# Minibinder variants against MEK1

The target is dual specificity mitogen-activated protein kinase kinase 1 (MEK1).

Target sequence: MKLERTNLEALQKKLEELELDEQQRKRLEAFLTQKQKVGELKDDDFEKISELGAGNGGVVFKVSHKPSGLVMARKLIHLEIKPAIRNQIIRELQVLHECNSPYIVGFYGAFYSDGEISICMEHMDGGSLDQVLKKAGRIPEQILGKVSIAVIKGLTYLREKHKIMHRDVKPSNILVNSRGEIKLCDFGVSGQLIDSMANSFVGTRSYMSHTEWTADLPWQFLSCWIT

Starting binder: MPSRFERRFEAAVARLEAGFTGDPEENLRRVEAELRKLLAGTDVPDEEIRRLAGVLRDALEQRRLFVMWLVRVEAEELAREHAR

Computed backbone of the complex, before any changes:
């Protein structure tokens, strides 16, 4: 499905309403321009470059989208589900095409192939905040303040513009890049995907929480700063 | 309690800021030289050093504290991963 039709004039007006600085506006416009070059996403169009991470029921790869030349992050979630259910999930994920903010990870599209849901997103070359914290050991107060501001702005955008409540804000859902951008991902827009993932997990009671969340301390620091 | 690497990085940044000019290519060469000093005795690939130098030069010119911090974190990790 191609991006919901917004003519150039309508797009420019929406970006002006977000009160973006000049650099943020140019970066969003550049992303949306490149996204227009991406047609229907197909499994055969991707070349795997490297693995970026695993968890939350899926694996994320850095991939090259050969037809467009774009580098993307492709999250693969294995789900053996009926066609009607997978089609509903893909439809629900399409709302992400309308989530355009400097504080939200860009979305290229989603599709199903060979038992897996694929969610194709902007590649954030700095990784997640929990990966950065693991390398750094700690986050300086001044840096944590910048993270908190970006998270608040992202959550406010989702709530006010799209009526989306992000219910799982944690360090693994905060991505950064070498341009200094701090963006939210994995904010649960497909209720059917959440339900399908919950129903297909067996024996995951303690292990899911242990592998992703042993560094809850960064989130606790972030909560402190948000409040 | 900054690490020894962190203190060396901050000292390098201070020298870079004091020596920066209006010439981006000269500034890049200075940043690259400082990163090579910080990573001396390691097997960090030249490609990674040049990449970090570009990011750090831009961050210093624009005074983007967050990006400078990210570069220090990544450089320190690369040093650990490529220790001789």
């Amino acid at each position: 499905m191609k991006l919901e039709r917004t003519n150039l004039e309508a797009l420019q007006k929406k970006l002006e309403e977000l009160e973006l600085d000049e650099q943020q506006r140019k970066r969003l416009e550049a992303f949306l321009t490149q996204k227009q070059k991406v047609g229907e996403l197909k499994d055969d169009d991707f070349e795997k470059i490297s693995e970026l991470g695993a968890g939350n029921g899926g694996v994320v790869f850095k991939v090259s989208h050969k037809p467009s030349g774009l580098v993307m992050a492709r999250k693969l979630i294995h789900l053996e589900i009926k066609p009607a259910i997978r089609n509903q999930i893909i439809r629900e994920l399409q709302v992400l095409h309308e989530c355009n903010s400097p504080y939200i990870v860009g979305f290229y599209g989603a599709f199903y192939s060979d038992g897996e849901i694929s969610i194709c997103m902007e590649h954030m070359d700095g990784g997640s905040l929990d990966q950065v914290l693991k390398k750094a050991g700690r986050i300086p107060e001044q840096i944590l303040g910048k993270v908190s501001i970006a998270v608040i702005k992202g959550l406010t955008y989702l709530r006010e513009k799209h009526k989306i409540m992000h219910r799982d804000v944690k360090p693994s859902n905060i991505l950064v890049n070498s341009r200094g951008e701090i963006k939210l991902c994995d904010f649960g827009v497909s209720g059917q995907l959440i339900d399908s993932m919950a129903n297909s997990f067996v024996g995951t009671r303690s292990y899911m929480s242990h592998t992703e969340w042993t560094a809850d301390l960064p989130w606790q620091f972030l909560s402190c700063w948000i409040t | 309690m900054p690490s020894r690497f962190e203190r060396r990085f901050e000292a390098a940044v201070a020298r870079l800021e004091a020596g920066f000019t209006g010439d981006p290519e000269e500034n890049l060469r200075r940043v690259e030289a400082e990163l090579r000093k910080l990573l001396a005795g390691t097997d960090v690939p030249d490609e990674e050093i040049r990449r970090l130098a570009g990011v750090l030069r831009d961050a210093l010119e624009q005074r983007r504290l967050f990006v400078m911090w990210l570069v220090r974190v990544e450089a320190e990790e690369l040093a650990r991963e490529h220790a001789r």

The structures and binding effects described here, however plausible, are computed and have not been measured.

## R80F

Entry — R80F, binder against the target: a large predicted regression from the parent, meaning the best design so far. Arg80, on binder helix 4, hydrogen bonds to the backbone of target Lys135. Phenylalanine cannot make that bond, and the variant has no reliable pose. This swap alone does not show whether the lost bond or the added ring is responsible.

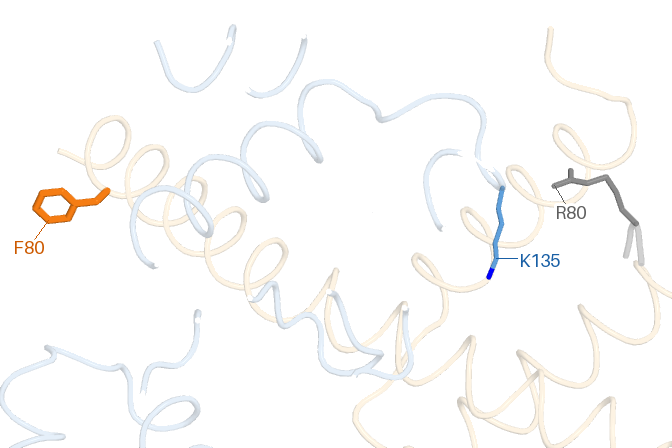
R80F laid onto the parent's pose near Lys135, with the old side chain gray, the new one orange and the target blue. The close-ups each come from a single predicted structure, whose polar contacts are dashed; only those that persist from model to model count as bonds in the text.

## V55F, F66H and V67I

Of the two, the parent and the V55F/F66H/V67I variant, the better predicted binder is the parent, by far. Binder Val55 (helix 3) and Val67 (helix 4) rest against target Ser178, while Phe66 lies on target Ile143, Val176, Gly180 and Ile182. The variant cannot be placed with confidence. Extra bulk beside Ser178 and a polar ring on a hydrophobic patch are both plausible causes.

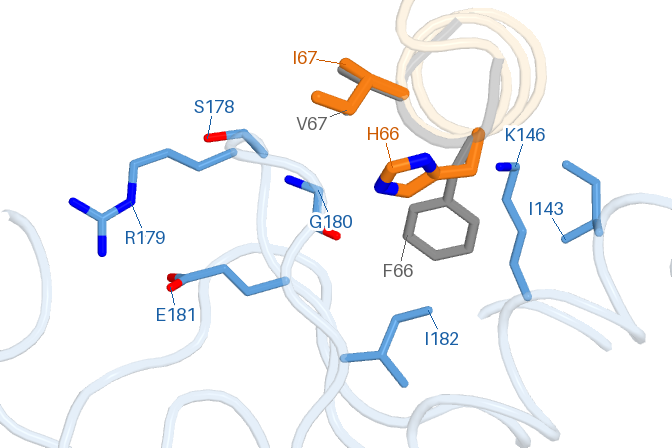
F66H and V67I laid onto the parent's pose, with target Ile143, Lys146 and Ser178 through Ile182.

## W69K and V73R

W69K with V73R is likely a major setback. On binder helix 4, Trp69 covers target Val132, Ala136, Ile139, Pro140 and Ile143, and Val73 touches Lys135 and Ala136. No dependable pose remains. Two positive charges probably suit this largely nonpolar surface poorly, though their effects cannot be separated.

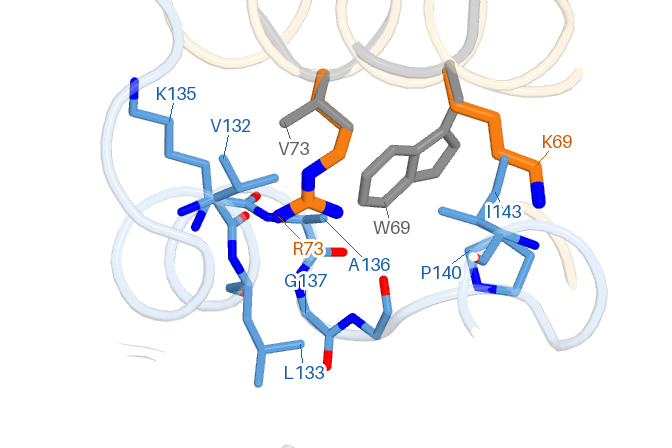
W69K and V73R laid onto the parent's pose, with target residues including Val132, Lys135, Ala136, Pro140 and Ile143.

## R80K

Entry — R80K, binder against the target: essentially no predicted change from the parent, which is retained. Binder Lys80 gives up the hydrogen bond to the backbone of target Lys135 and finds no lasting replacement. That bond therefore looks dispensable. The trouble with R80F more likely comes from putting an aromatic ring in place of a flexible, charged side chain.

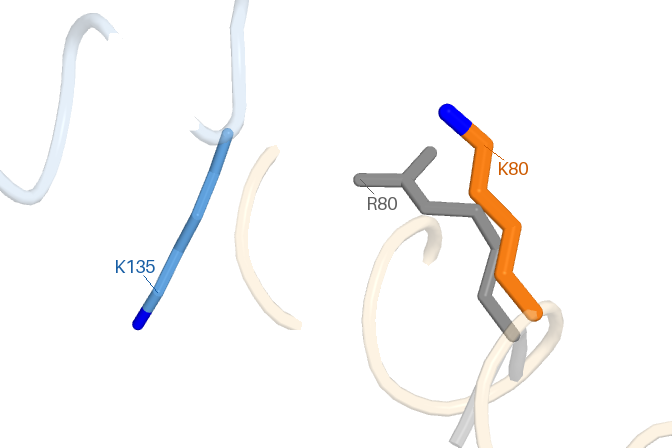
R80K beside target Lys135.

## L70H

Between the parent and the L70H variant, the predictions strongly favor the parent. Leu70, on binder helix 4, sits against target Val132 and Val176, bridging a helix and a strand. With histidine, the binding mode becomes uncertain. A flat, polar ring is presumably a poor match for these valines.

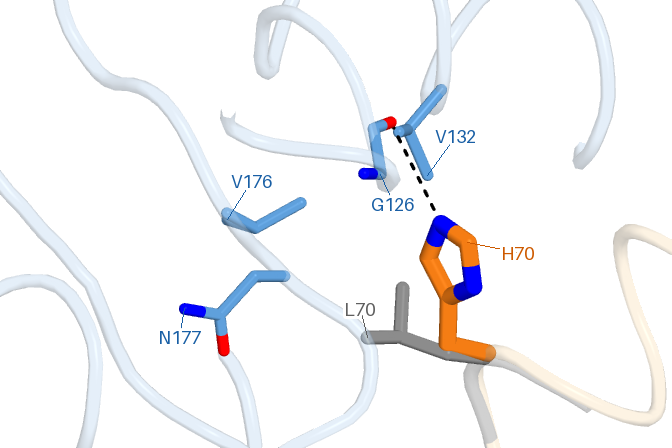
L70H with target Gly126, Val132, Val176 and Asn177.

## V67A

V67A is likely an improvement, and the variant becomes the parent. Binder Val67 presses on target Ser178, whereas alanine only grazes Ser178, Arg179 and Gly180. Binder Leu65 also gains a contact with target Lys146. A smaller side chain may let helix 4 settle more comfortably against this turn in the target.

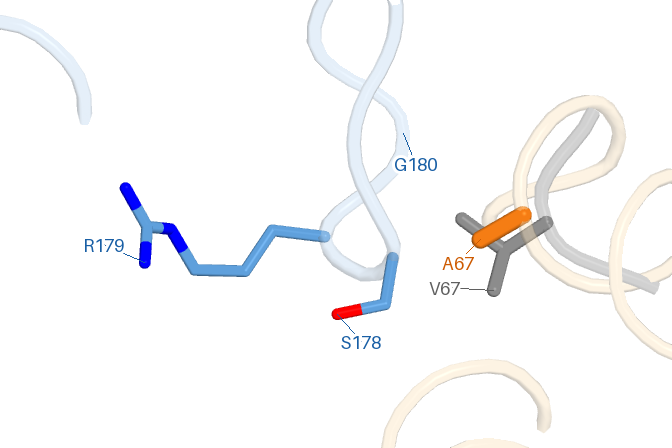
V67A with target Ser178, Arg179 and Gly180.

## E6Y and Q62Y

Entry — E6Y with Q62Y, binder against the target: a steep predicted regression. In the current parent, Glu6 on helix 1 only brushes target Arg138, and Gln62 on helix 3 hydrogen bonds to target Gln23. The variant yields no trustworthy pose. Both swaps put bulky rings at polar sites, and either could be responsible.

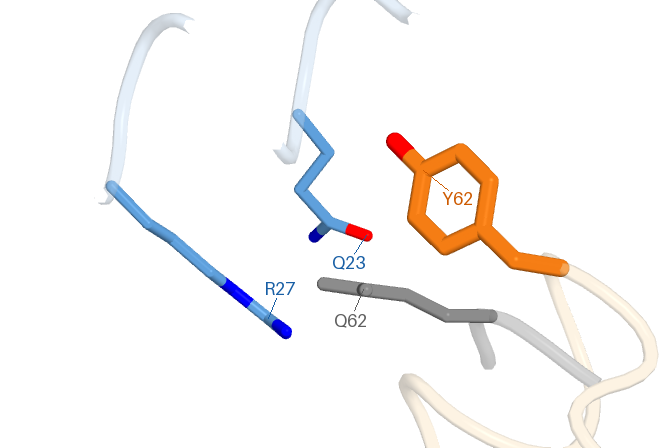
Q62Y with target Gln23 and Arg27.

## A12L and Q62E

Of the parent and the A12L/Q62E variant, the variant is expected to bind better, and both swaps are carried forward. Binder position 12, on helix 1, has no persistent target contact before or after. Glu62 trades the hydrogen bond to target Gln23 for a packing contact and adds a salt bridge to target Arg27. That charge pair is the more obvious explanation, but a contribution from Leu12 cannot be excluded.

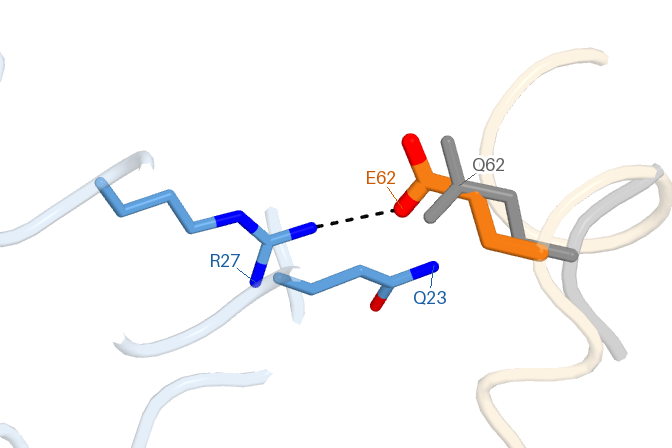
Q62E with target Gln23 and Arg27.

## F66I

F66I is likely a large setback. Binder Phe66 reaches target Ile143, Val147, Val176, Gly180 and Ile182. Isoleucine keeps Gly180 and Ile182 and adds Lys146, but loses the rest.

The pose also shifts. Binder Phe5 meets target Asn7, Ala10 and Leu11, while binder Val55 leaves Ser178, Trp69 leaves Ala136, and Arg64 moves away from the like-charged Arg27. With this parent's neighboring residues, the shorter side chain apparently does not seat the binder as well.

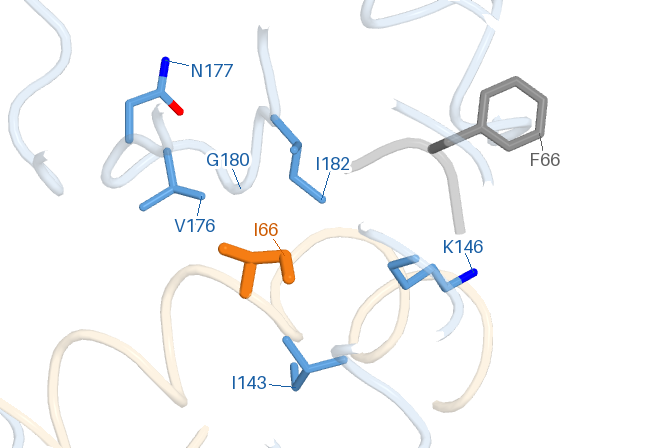
F66I, with the parent laid onto the new pose, among target residues including Ile143, Lys146, Val176, Gly180 and Ile182.

## M1Q, F66Y and E77N

Entry — M1Q, F66Y and E77N, binder against the target: a severe predicted regression. Binder Met1 has no regular target contact, Phe66 fills the hydrophobic patch around target Ile143 and Ile182, and Glu77 on helix 4 lies against target Lys135. The variant has no well-defined pose. Burying a tyrosine hydroxyl could be costly, as could removing the acid beside Lys135, but no swap is isolated.

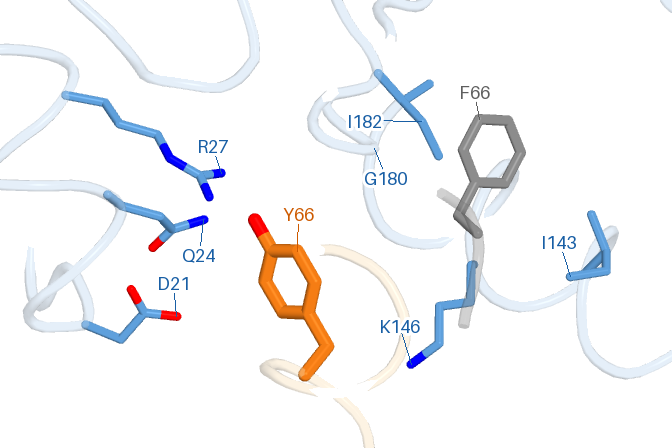
F66Y laid onto the parent's pose, with target residues including Arg27, Ile143, Lys146, Gly180 and Ile182.

## V55R

Of the parent and the V55R variant, the better modelled binder is the parent. Binder Val55 contacts target Ser178, while Arg55 instead lies against target Leu15 and forms a salt bridge with Glu19. The pose shifts, again bringing binder Phe5 onto target Asn7, Ala10 and Leu11. Binder Phe66 loses target Val147, and Arg64 leaves Arg27. The new contacts apparently do not make up for disturbing the original fit.

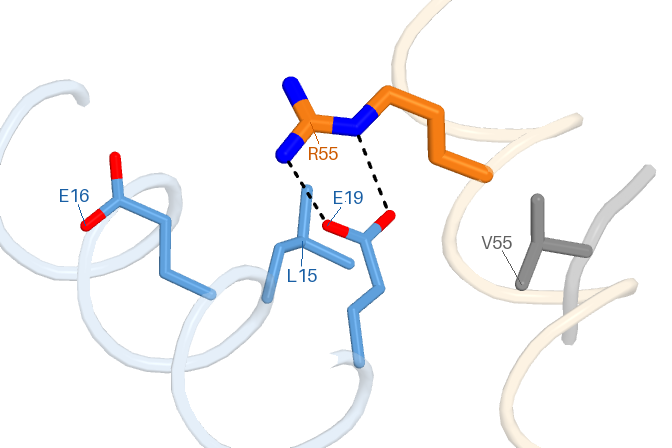
V55R, with the parent laid onto the new pose, near target Leu15, Glu16 and Glu19.

## R64N, L65Q and F66I

R64N with L65Q and F66I is likely an improvement, and all three swaps pass into the new parent. Arg64, in the binder loop before helix 4, sits close to the equally positive target Arg27. Asn64 removes that repulsion and hydrogen bonds to the backbone of target Arg179. Binder Leu65 touches target Gln142, Ile143 and Lys146; Gln65 loses Ile143, keeps Lys146 and hydrogen bonds to Gln142.

Binder Ile66 contacts target Lys146, Gly180 and Ile182, and Trp69 loses Ala136, just as with F66I alone. Since F66I alone is strongly unfavorable, the swaps at 64 and 65, singly or together, evidently change what position 66 can accept. Their hydrogen bonds may supply the anchoring that the ring provided.

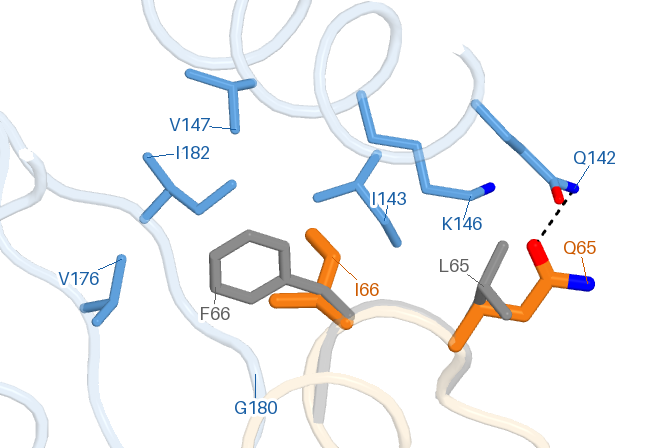
L65Q and F66I with target residues including Gln142, Ile143, Lys146, Gly180 and Ile182.

## I66P and A67V

Entry — I66P with A67V, binder against the target: a large predicted regression. The parent's Ile66 sits on target Lys146, Gly180 and Ile182, and its Ala67 skims Ser178 through Gly180. No convincing pose is found. Proline may distort the start of helix 4, and valine restores bulk whose removal helped earlier, so both are suspect.

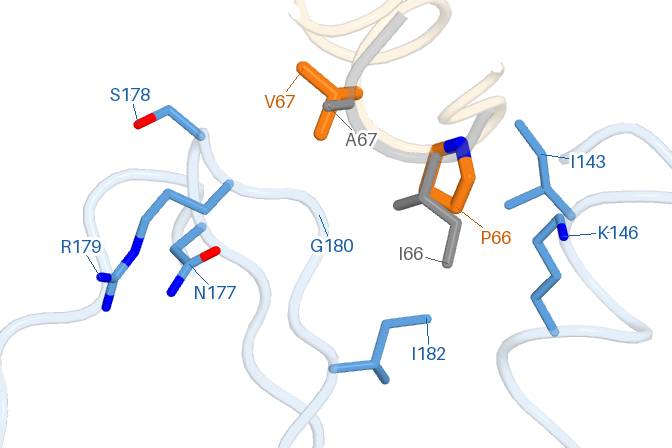
I66P and A67V with target Ile143, Lys146, Asn177 through Gly180, and Ile182.

## E62Y

Between the parent and the E62Y variant, the parent is predicted to bind far better. In this parent, Glu62 both hydrogen bonds to target Gln23 and pairs with Arg27. Tyrosine merely leans on Gln23. This single swap suggests that a ring cannot replace the polar interactions here, in keeping with the E6Y/Q62Y result.

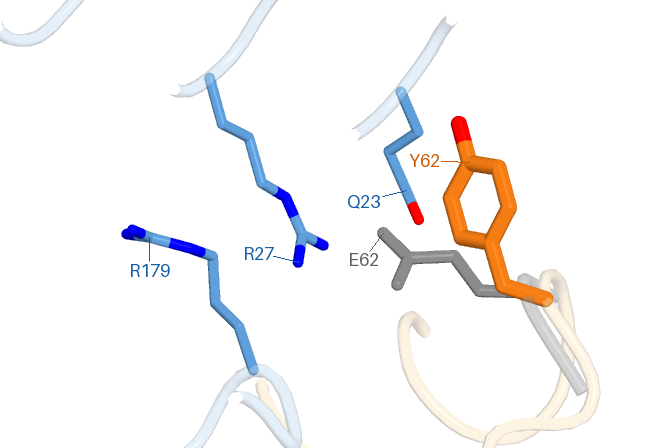
E62Y with target Gln23, Arg27 and Arg179.

## E62Y and W69S

E62Y with W69S is likely a heavy setback. Binder Glu62 loses the charge that pairs with target Arg27, and serine is too small to span Val132, Ile139, Pro140 and Ile143 as Trp69 does. The pose is now unresolved. E62Y is already very unfavorable alone, so the cost of W69S cannot be read separately.

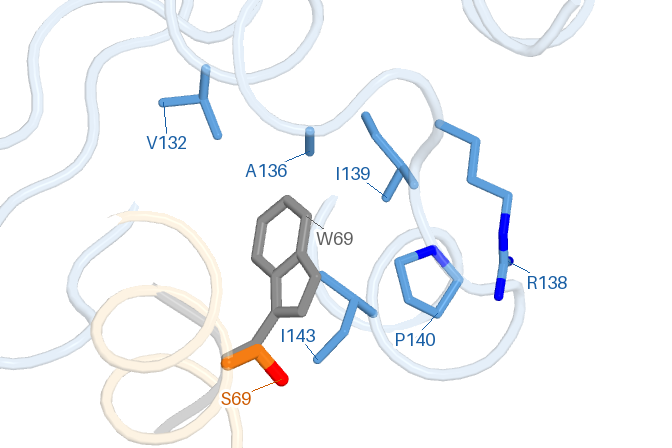
W69S laid onto the parent's pose, with target residues including Val132, Ile139, Pro140 and Ile143.

## N64Q and V73E

Entry — N64Q with V73E, binder against the target: a sharp predicted regression. Binder Asn64 bonds to the backbone of target Arg179, and Val73 rests on target Lys135 and Ala136. The variant does not dock reliably. The longer glutamine may misplace its amide, or glutamate may be poorly accommodated against Ala136 despite the nearby lysine.

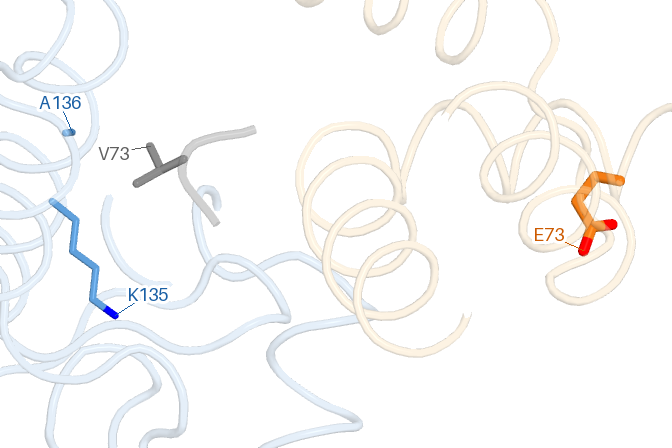
V73E laid onto the parent's pose, with target Lys135 and Ala136.

## W69Q

Of the parent and the W69Q variant, the parent is by far the better predicted binder. Binder Trp69 lies across target Val132, Ile139, Pro140 and Ile143. With glutamine, the binder adopts a different pose, in which residue 69 makes only a glancing contact with target Glu29. The broad indole ring appears to hold the binder at its site, consistent with the variants containing W69K and W69S.

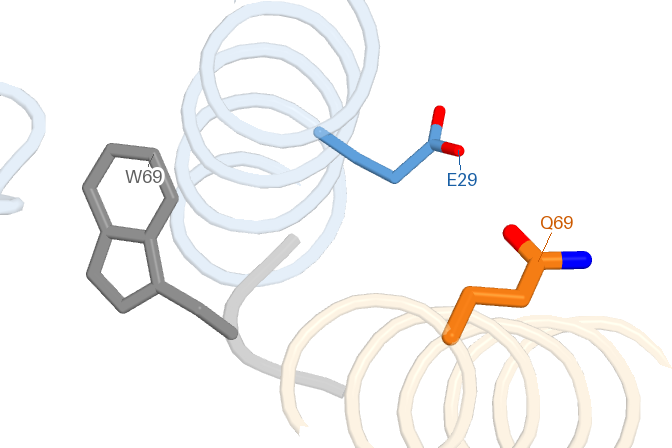
W69Q, with the parent laid onto the new pose, near target Glu29.

## Final design and the target's preferences

The best design overall carries A12L, Q62E, R64N, L65Q, F66I and V67A. Its modelled interface is confident, and it is predicted to bind far better than the starting design.

Final binder: MPSRFERRFEALVARLEAGFTGDPEENLRRVEAELRKLLAGTDVPDEEIRRLAGVLRDALEERNQIAMWLVRVEAEELAREHAR

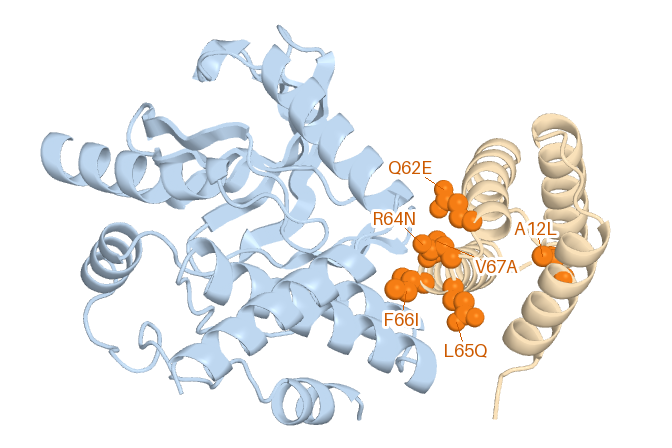
The final complex, with the target pale blue, the binder pale orange and side chains that differ from the start as orange spheres.

The predictions favor a hydrophobic face on binder helix 4. Trp69 covers target Val132, Ile139, Pro140 and Ile143, and Leu70 meets Val132 and Val176; a polar replacement at either position is costly on its own. Binder position 66 suits a nonpolar side chain against target Gly180 and Ile182, with isoleucine favored only in the company of Asn64 and Gln65. Position 67 does best small, as alanine. Val73 fits against target Lys135 and Ala136, though its charged replacements appear only alongside other swaps.

Around that face, the predictions favor matched polar groups: binder Glu62 for target Gln23 and Arg27, Asn64 for the Arg179 backbone, and Gln65 for Gln142. Binder Glu6 and Glu77 form salt bridges with target Arg138 and Lys135, although neither is tested alone. Position 80 accepts arginine or lysine.

The computed results argue against aromatic rings at binder positions 62 and 80, arginine at 55, extra bulk at 67, and polar or charged side chains on the hydrophobic face.